Minibinder against a phosphatase from Anaerolineae

Target sequence: MKDIHNFLFYHEKLSSSGMPTVEQMKTVAEAGVEVVINLAPHDVPNAIPDEAKLVESLGMDYINIPVNWSTPTRDGLNVFMDTMDANKDKKIHVHCEANFRASAFITMYRILRLDWKPEEAFATMHTVWDEDAYPVWKLFIENALQRSRTGS

Starting binder sequence: NASERRRMFFLIEFRFGREMYEAARRRLLEQIARRASGGEDSEEARRELREVQRSHEEQMREFERRWRELLAQ

Backbone model:
Amino acid sequence: MKDIHNFLFYHEKLSSSGMPTVEQMKTVAEAGVEVVINLAPHDVPNAIPDEAKLVESLGMDYINIPVNWSTPTRDGLNVFMDTMDANKDKKIHVHCEANFRASAFITMYRILRLDWKPEEAFATMHTVWDEDAYPVWKLFIENALQRSRTGS
Amino acid sequence: NASERRRMFFLIEFRFGREMYEAARRRLLEQIARRASGGEDSEEARRELREVQRSHEEQMREFERRWRELLAQ
């Protein structure tokens, strides 16, 4: 499991990564993961063909919340956060293509729903990528977090 | 193999950068056109567009350098 592209360990019930191979998905199941959340659209170049069937055949639940890389949305983030809340007692692995979308959504979930300090939440994401290089994502993240603070 | 996987993921990051640039450029061009039709000043958006283009060109030079290093392995 740790050899999956850009793998991140958050705690015993939460990890994220880039796109696993079929063989790496078997190691996800062997690690005791119960829910796989895929944030990539199914038509990305490195997608696992029929990933839902593979994941379910390994005894895990599969949820696809497709997030377009160039157009992330608050609706997609909200669906993700609600999905995390609904499965909070299960061991979850979240992936996309390169763990950019997955790590950003987990970071925002920890801040918005779990009251993490932003600097602590972003520290893990920044081991994989920096949103400063990606203007659409930087603005999306800033707007999502600023609205939460100003809504008090 | 590991080398092929590294090249594949490097190309994914290249696509991420290109798509981000194209999205930012499109949005700024639309903003410039909208302000012009409303008789408003668009100089700040034009300045932002030039910076996005310059930053993208720098990213492409760095990408080419890193790609050559990967192929040399």

All structures and binding outcomes here are computed predictions, not measurements.

Variant 1. The replacement F16L is in the binder's first helix, where Phe16 packs against the target's Trp69, Glu97, Ala98 and Phe100 and hydrogen-bonds through its backbone to Trp69. In this variant, the bond with the target is predicted to be stronger than in the starting design. Leu16 keeps the hydrogen bond and the packing with Trp69 and Phe100. Binder Glu13 gains hydrogen bonds to target His5 and Asn6, and binder Arg15 reaches target Pro45, while binder Glu19 eases off Trp69. The smaller side chain may let the helix settle better. This becomes the running best.

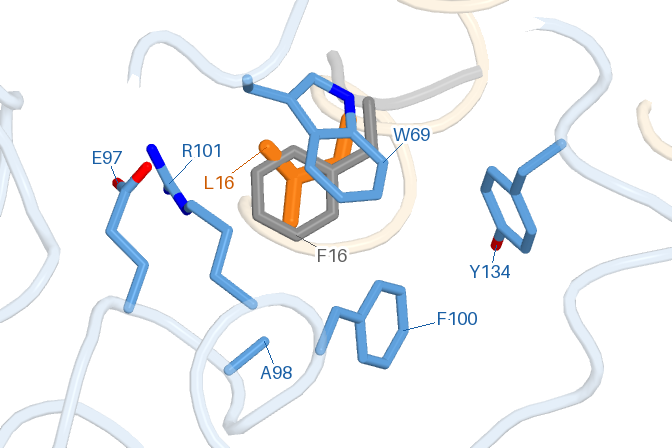
F16L beside target Trp69, Glu97, Ala98 and Phe100, with the old side chain gray, the new one orange and target residues blue. In every panel, a dashed line is a polar contact in that particular model; only those that persist from model to model count as bonds in the text.

Variant 2. R15K changes a first-helix arginine that lies against target Pro45 and forms a salt bridge with target Glu97. It is likely a setback for predicted binding, and Arg15 stays. Lysine keeps the same partners, so the contacts alone do not explain the result. Arginine's broad, flat guanidinium group may engage the carboxylate better than a single amine does.

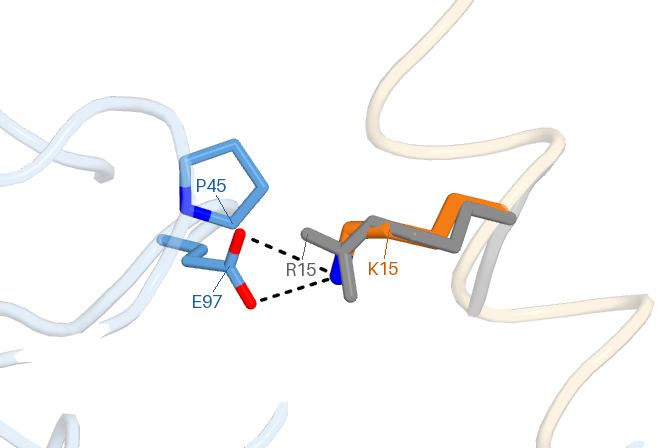
R15K with target Pro45 and Glu97.

Variant 3. M20D is further along the first helix, where Met20 rests on the target's Trp69, Tyr134, Pro135, Val136 and Trp137. After M20D, the binder is predicted to bind much more loosely. The model finds no reliable placement for it, so no new contacts can be read. In this sequence, a charge may be a poor trade for methionine's packing on a largely hydrophobic patch. The replacement is dropped.

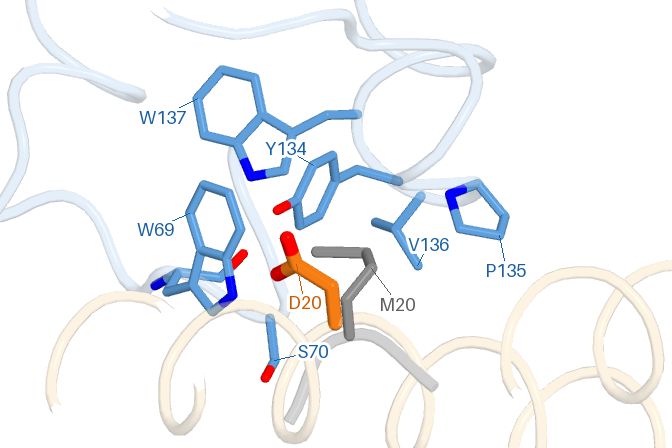
M20D, overlaid on the earlier design's pose, with target Trp69, Ser70 and Tyr134 through Trp137.

Variant 4. L16M replaces the binder leucine that sits against target Trp69 and Phe100. It appears detrimental to predicted binding, and Leu16 is retained. Met16 keeps the leucine's contacts and adds target Ala98, but binder Glu13 loses its hydrogen bonds to His5 and Asn6, and binder Met20 leaves target Pro135. Like phenylalanine, methionine reaches further than leucine and may shift the helix enough to disturb its neighbors.

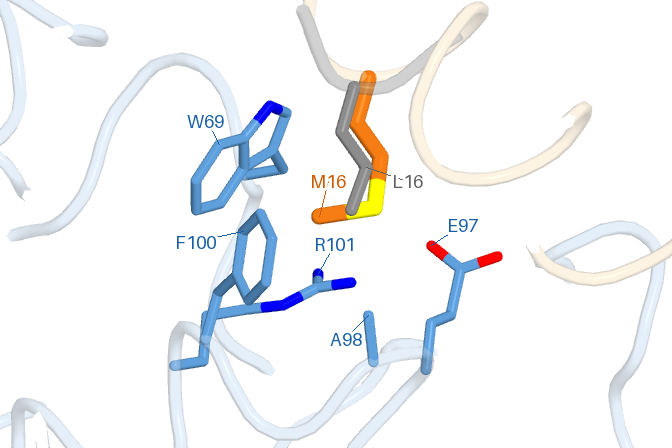
L16M among target Trp69, Glu97, Ala98, Phe100 and Arg101.

Variant 5. A23V enlarges a first-helix alanine that only grazes target Ser70 and Val136. Our model estimates that it does not appreciably change binding. Valine does pack against these residues, but contact at the rim of the interface seems to be worth little. The running best keeps Ala23.

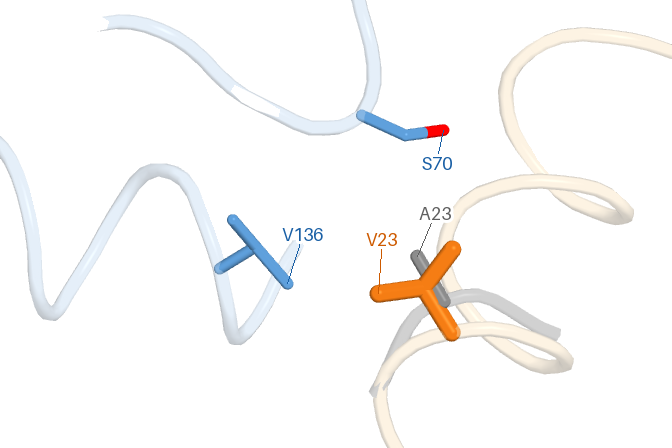
A23V next to target Ser70 and Val136.

Variant 6. R15M puts an uncharged chain in place of the binder arginine that meets target Pro45 and Glu97. The computed verdict is strongly detrimental, and the variant is set aside. Met15 has no stable contact with the target. Binder Glu19 moves against target Trp69 and Ser70, while binder Met20 and Ala24 lose target Pro135. The salt bridge probably helps position the whole helix.

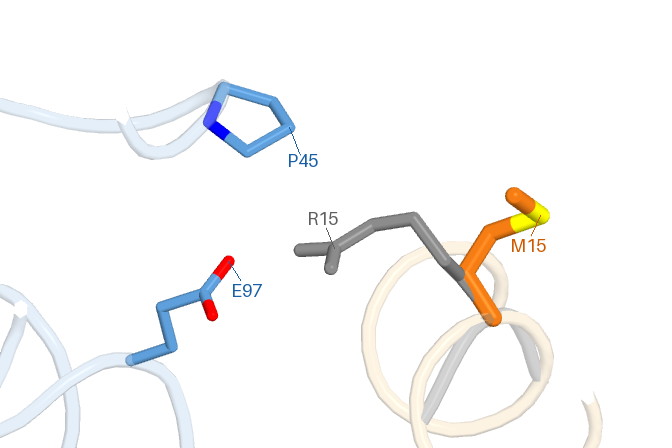
R15M with target Pro45 and Glu97.

Variant 7. E13Q removes the charge from a first-helix glutamate that hydrogen-bonds to target His5 and Asn6 and leans on Phe100. In the E13Q variant, the modelled bond with the target is weaker than in the running best. Gln13 retains only the Phe100 contact, and binder Gln59 also loses its hydrogen bond to target Tyr134. A carboxylate is probably a better acceptor for His5 and Asn6 than a neutral amide. Glu13 stays.

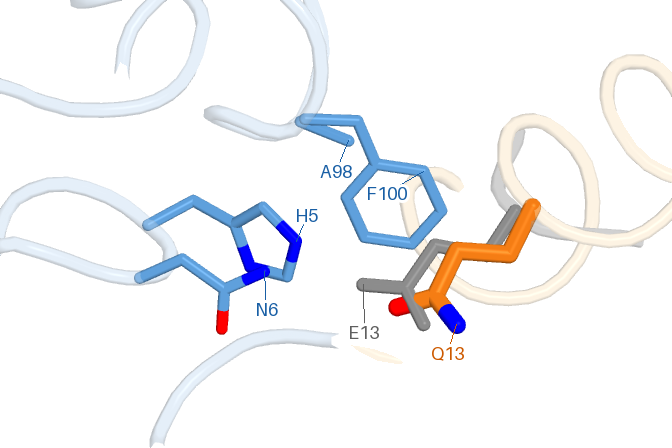
E13Q near target His5, Asn6, Ala98 and Phe100.

Variant 8. Q59L is in the binder's second helix, where Gln59 hydrogen-bonds to target Tyr134. It is likely an improvement in predicted binding. Leu59 gives up the hydrogen bond and packs against both Ala133 and Tyr134 of the target. Covering a methyl group and an aromatic ring may be worth more here than a polar contact that competes with water. The variant becomes the running best.

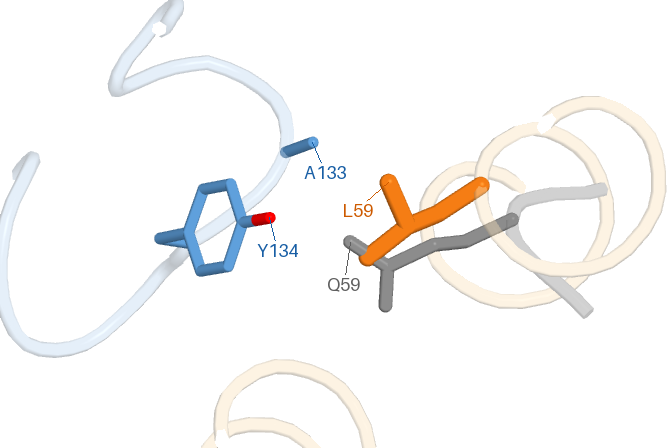
Q59L beside target Ala133 and Tyr134.

Variant 9. L59V shortens the binder leucine that covers target Ala133 and Tyr134. After L59V, the binder is predicted to bind more loosely. Val59 still touches Ala133 but no longer reaches Tyr134, which suggests that the position needs enough length to meet the ring. Leu59 is kept.

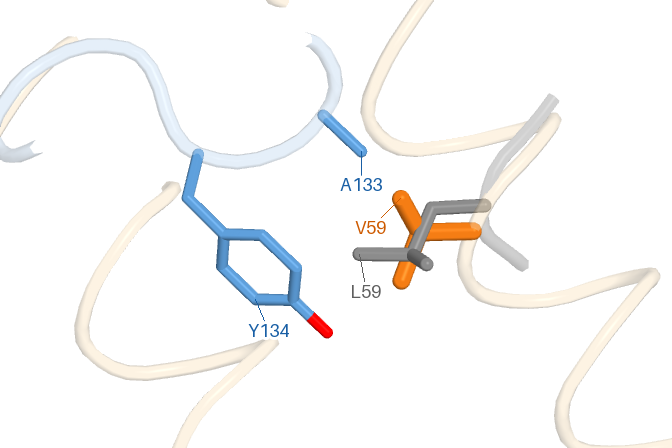
L59V beside target Ala133 and Tyr134.

Variant 10. G17A, M20D and R68Q are made together. In the binder's first helix, Gly17 just brushes target Tyr134, and Met20 lies on target Trp69 and Tyr134 through Trp137. Binder Arg68, in the second helix, has no lasting target contact. The combination appears beneficial to predicted binding, and all three replacements enter the running best. Ala17 packs on Tyr134, and Gln68 remains off the interface. Asp20 touches Trp69, Tyr134 and Val136 and hydrogen-bonds to the backbone of Val136 and Trp137. Backbone NH groups near the start of a helix are natural partners for a carboxylate. M20D fared badly in variant 3, so its fit seems to depend on context, perhaps on Ala17 or the Leu59 acquired since. No single replacement can be given the credit.

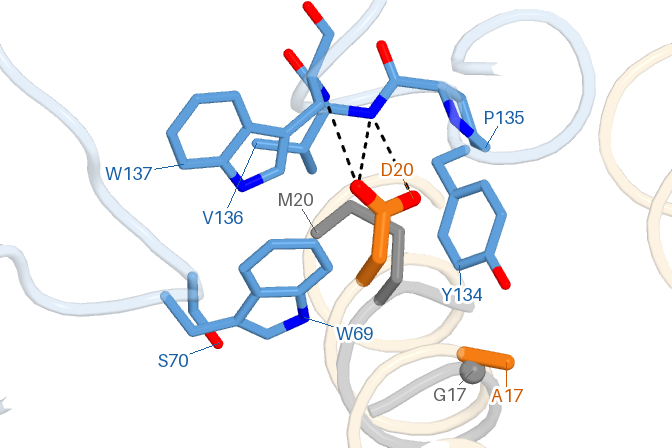
M20D and G17A with target Trp69, Ser70 and Tyr134 through Trp137.

Variant 11. M8L, F9L and D20E all lie in the binder's first helix. Met8 touches target Asn46, Phe9 touches target His5, and Asp20 hydrogen-bonds to the target backbone at Val136 and Trp137. Our model estimates that the set greatly diminishes binding, and none of it is kept. The complex has no dependable predicted arrangement. Glutamate's extra carbon could push the carboxylate past its backbone partners, but that effect cannot be separated from those of the two leucines.

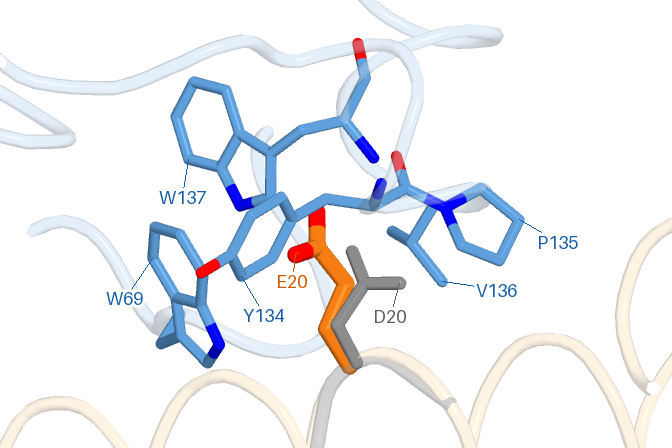
D20E, overlaid on the earlier design's pose, with target Trp69 and Tyr134 through Trp137.

Variant 12. A23D puts a charge at the binder alanine that skims target Ser70 and Val136. The computed verdict is inconsequential, and Ala23 remains. Asp23 is just as loosely associated with those residues, and binder Arg15 slips off target Pro45 at no evident cost. As with valine, the position seems too peripheral to matter much.

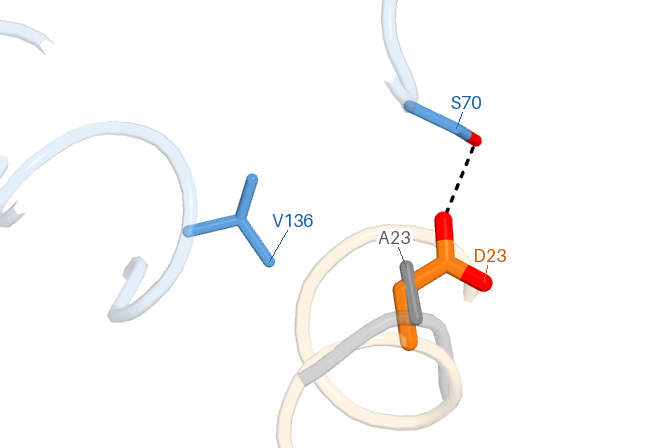
A23D next to target Ser70 and Val136.

Variant 13. E19R reverses the charge of a first-helix glutamate that makes only glancing contact with target Trp69 and Ser70. In the E19R variant, the bond with the target is predicted to be far weaker than in the running best, and the model cannot place the binder with confidence. The glutamate's slight contacts do not account for this. Repulsion from nearby target Arg101 is one possibility, as is loss of a favorable pairing with binder Arg15, one helical turn away. Glu19 stays.

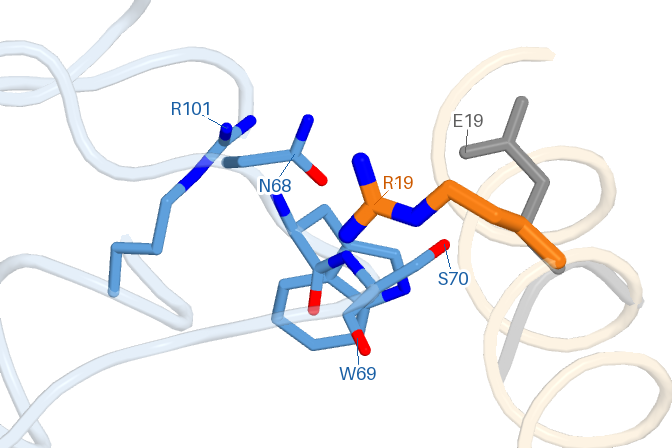
E19R, overlaid on the earlier design's pose, with target Asn68, Trp69, Ser70 and Arg101.

Variant 14. F9Y adds a hydroxyl to the binder phenylalanine that rests against target His5. It is likely a wash for predicted binding. Tyr9 keeps that contact and adds a hydrogen bond to the backbone of target Met19. The new bond may only repay the cost of pulling the hydroxyl out of water. The running best keeps Phe9.

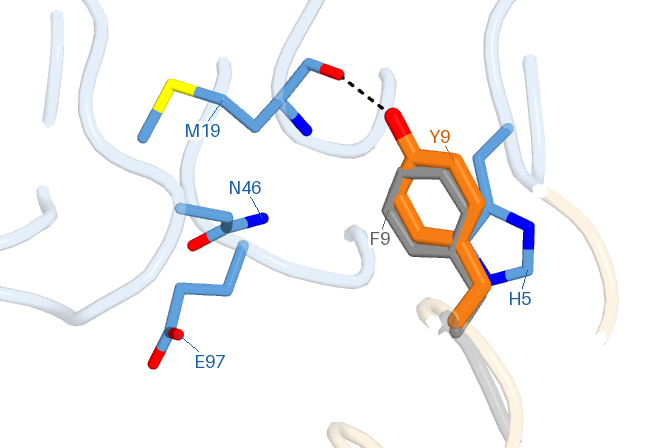
F9Y among target His5, Met19, Asn46 and Glu97.

Variant 15. M8R, F14Y and L59Q are combined. Binder Met8 touches target Asn46, binder Phe14 has no regular target partner, and binder Leu59 covers target Ala133 and Tyr134. After these replacements, the binder is expected to bind about as before, and they are not carried forward. Neither Arg8 nor Tyr14 holds a contact, while Gln59 restores the hydrogen bond to Tyr134. Leucine's advantage in variant 8 may be smaller in this background, or the other replacements may offset its loss.

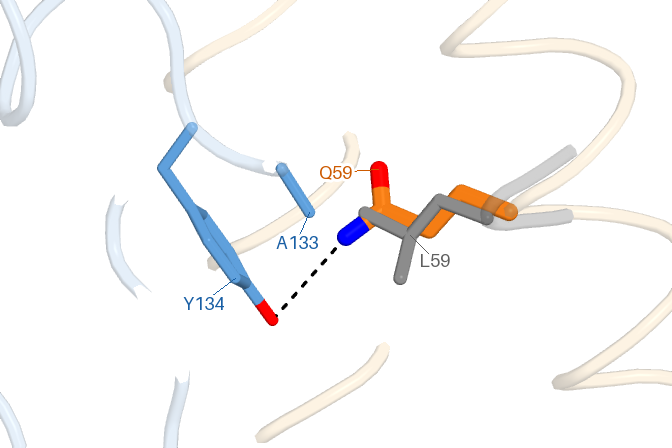
L59Q beside target Ala133 and Tyr134.

Variant 16. L59E places an acid where the binder's leucine meets target Ala133 and Tyr134. It appears highly detrimental to predicted binding, and Leu59 stays. No trustworthy bound structure emerges. Since the similarly sized glutamine is tolerated, the charge is the likely problem, perhaps because it is poorly solvated against this patch or close to target Asp132.

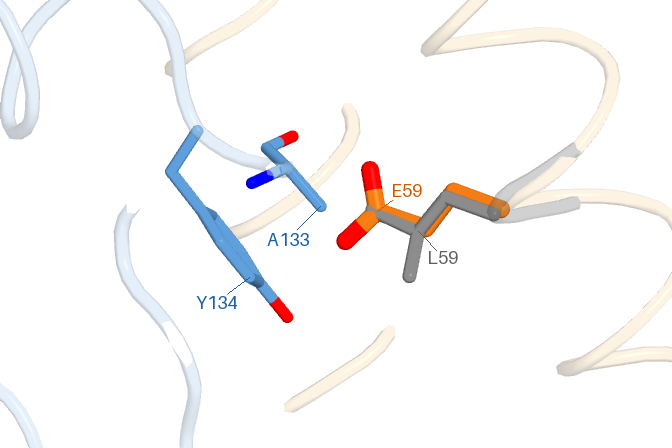
L59E, overlaid on the earlier design's pose, with target Ala133 and Tyr134.

Variant 17. M8A trims the first-helix methionine that touches target Asn46. Our model estimates that it leaves binding essentially unchanged. Ala8 makes no sustained contact, so the packing on Asn46 seems dispensable, in agreement with variant 15. The running best retains Met8.

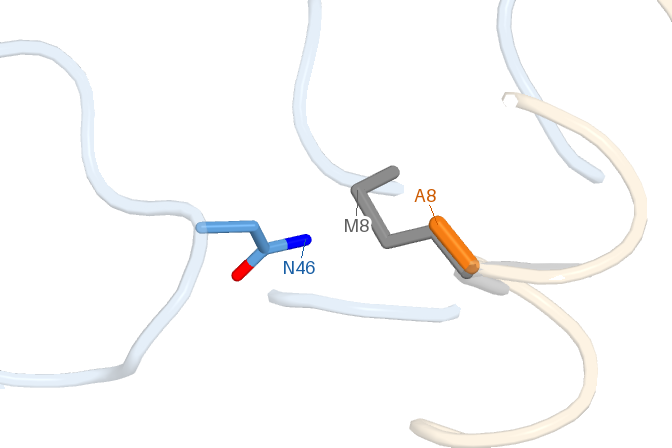
M8A near target Asn46.

Variant 18. R15H replaces the binder arginine that lies on target Pro45 and pairs with target Glu97. The computed verdict is strongly detrimental, with no convincing placement of the binder. Histidine is shorter and mostly uncharged at neutral pH, so it probably cannot sustain the salt bridge. This fits the large predicted loss with methionine and the milder one with lysine. Arg15 is kept.

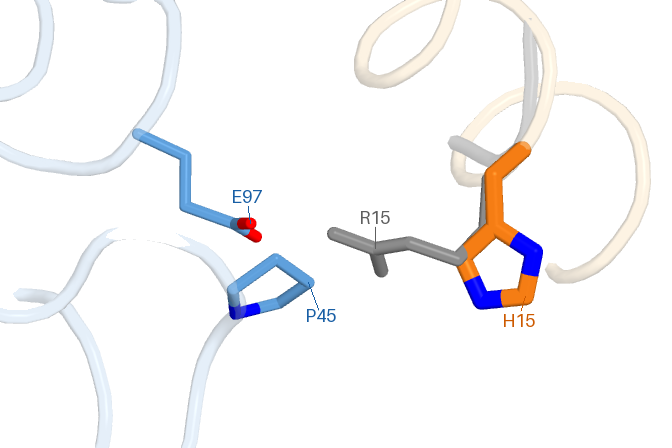
R15H, overlaid on the earlier design's pose, with target Pro45 and Glu97.

Variant 19. D20F puts an aromatic ring in place of the binder aspartate that touches target Trp69, Tyr134 and Val136 and hydrogen-bonds to the backbone of Val136 and Trp137. In the D20F variant, the modelled bond with the target is weaker than in the running best. Phe20 packs on target Trp69, Ser70, Tyr134, Val136 and Trp137 but cannot make the hydrogen bonds. Binder Ile12 and Glu13 now pack on target His5, binder Leu16 trades target Phe100 for Glu97, and binder Ala24 leaves target Pro135. The ring seems to displace the helix, and its packing apparently does not make up for the lost bonds. Asp20 stays.

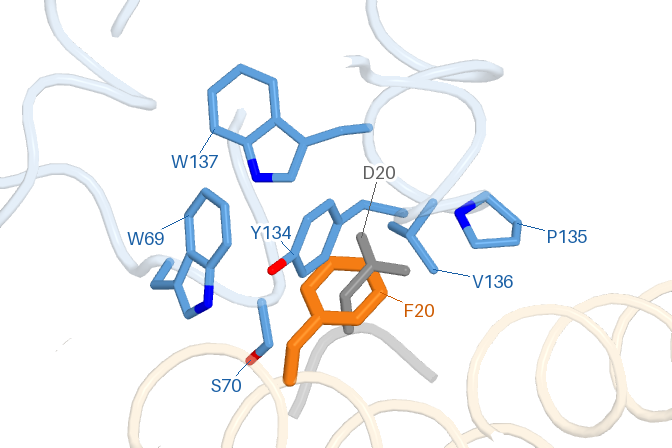
D20F with target Trp69, Ser70 and Tyr134 through Trp137.

The best design overall is variant 10, which carries F16L, G17A, M20D, Q59L and R68Q. It is predicted to bind far better than the starting design, with a confidently modelled interface.

Final binder sequence: NASERRRMFFLIEFRLAREDYEAARRRLLEQIARRASGGEDSEEARRELREVQRSHEELMREFERRWQELLAQ

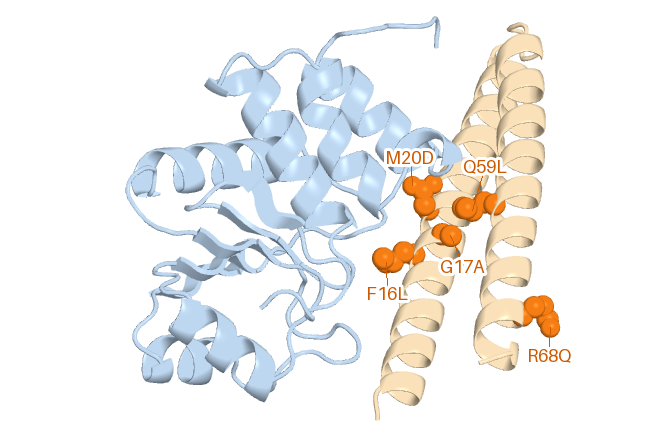
The whole final complex, with the target pale blue, the binder pale orange and side chains that differ from the start as orange spheres.

The predictions favor a binder whose first helix carries most of the interface. They favor arginine at binder position 15 for the salt bridge with target Glu97, glutamate at 13 for target His5 and Asn6, and leucine at 16 against target Trp69 and Phe100. Aspartate at 20 suits the target backbone at Val136 and Trp137, though only in a sequence that also has Ala17, Leu59 and Gln68 among those tried. On the second helix, position 59 does well with an uncharged side chain long enough to reach target Tyr134, with leucine the best supported. In the final model, binder Ile12 also packs on target Glu97, Ala17 on target Tyr134, and Ala24 and Val52 on target Pro135, though none of these was tested alone.

The predictions most strongly disfavor losing the positive charge at binder position 15, arginine at 19 and glutamate at 59. They also argue against lysine at 15, glutamine at 13, phenylalanine or methionine at 16, phenylalanine in place of Asp20 and valine at 59. Positions 8 and 23 look permissive, and position 9 accepts either phenylalanine or tyrosine, but extra contacts at these edges bring no predicted gain.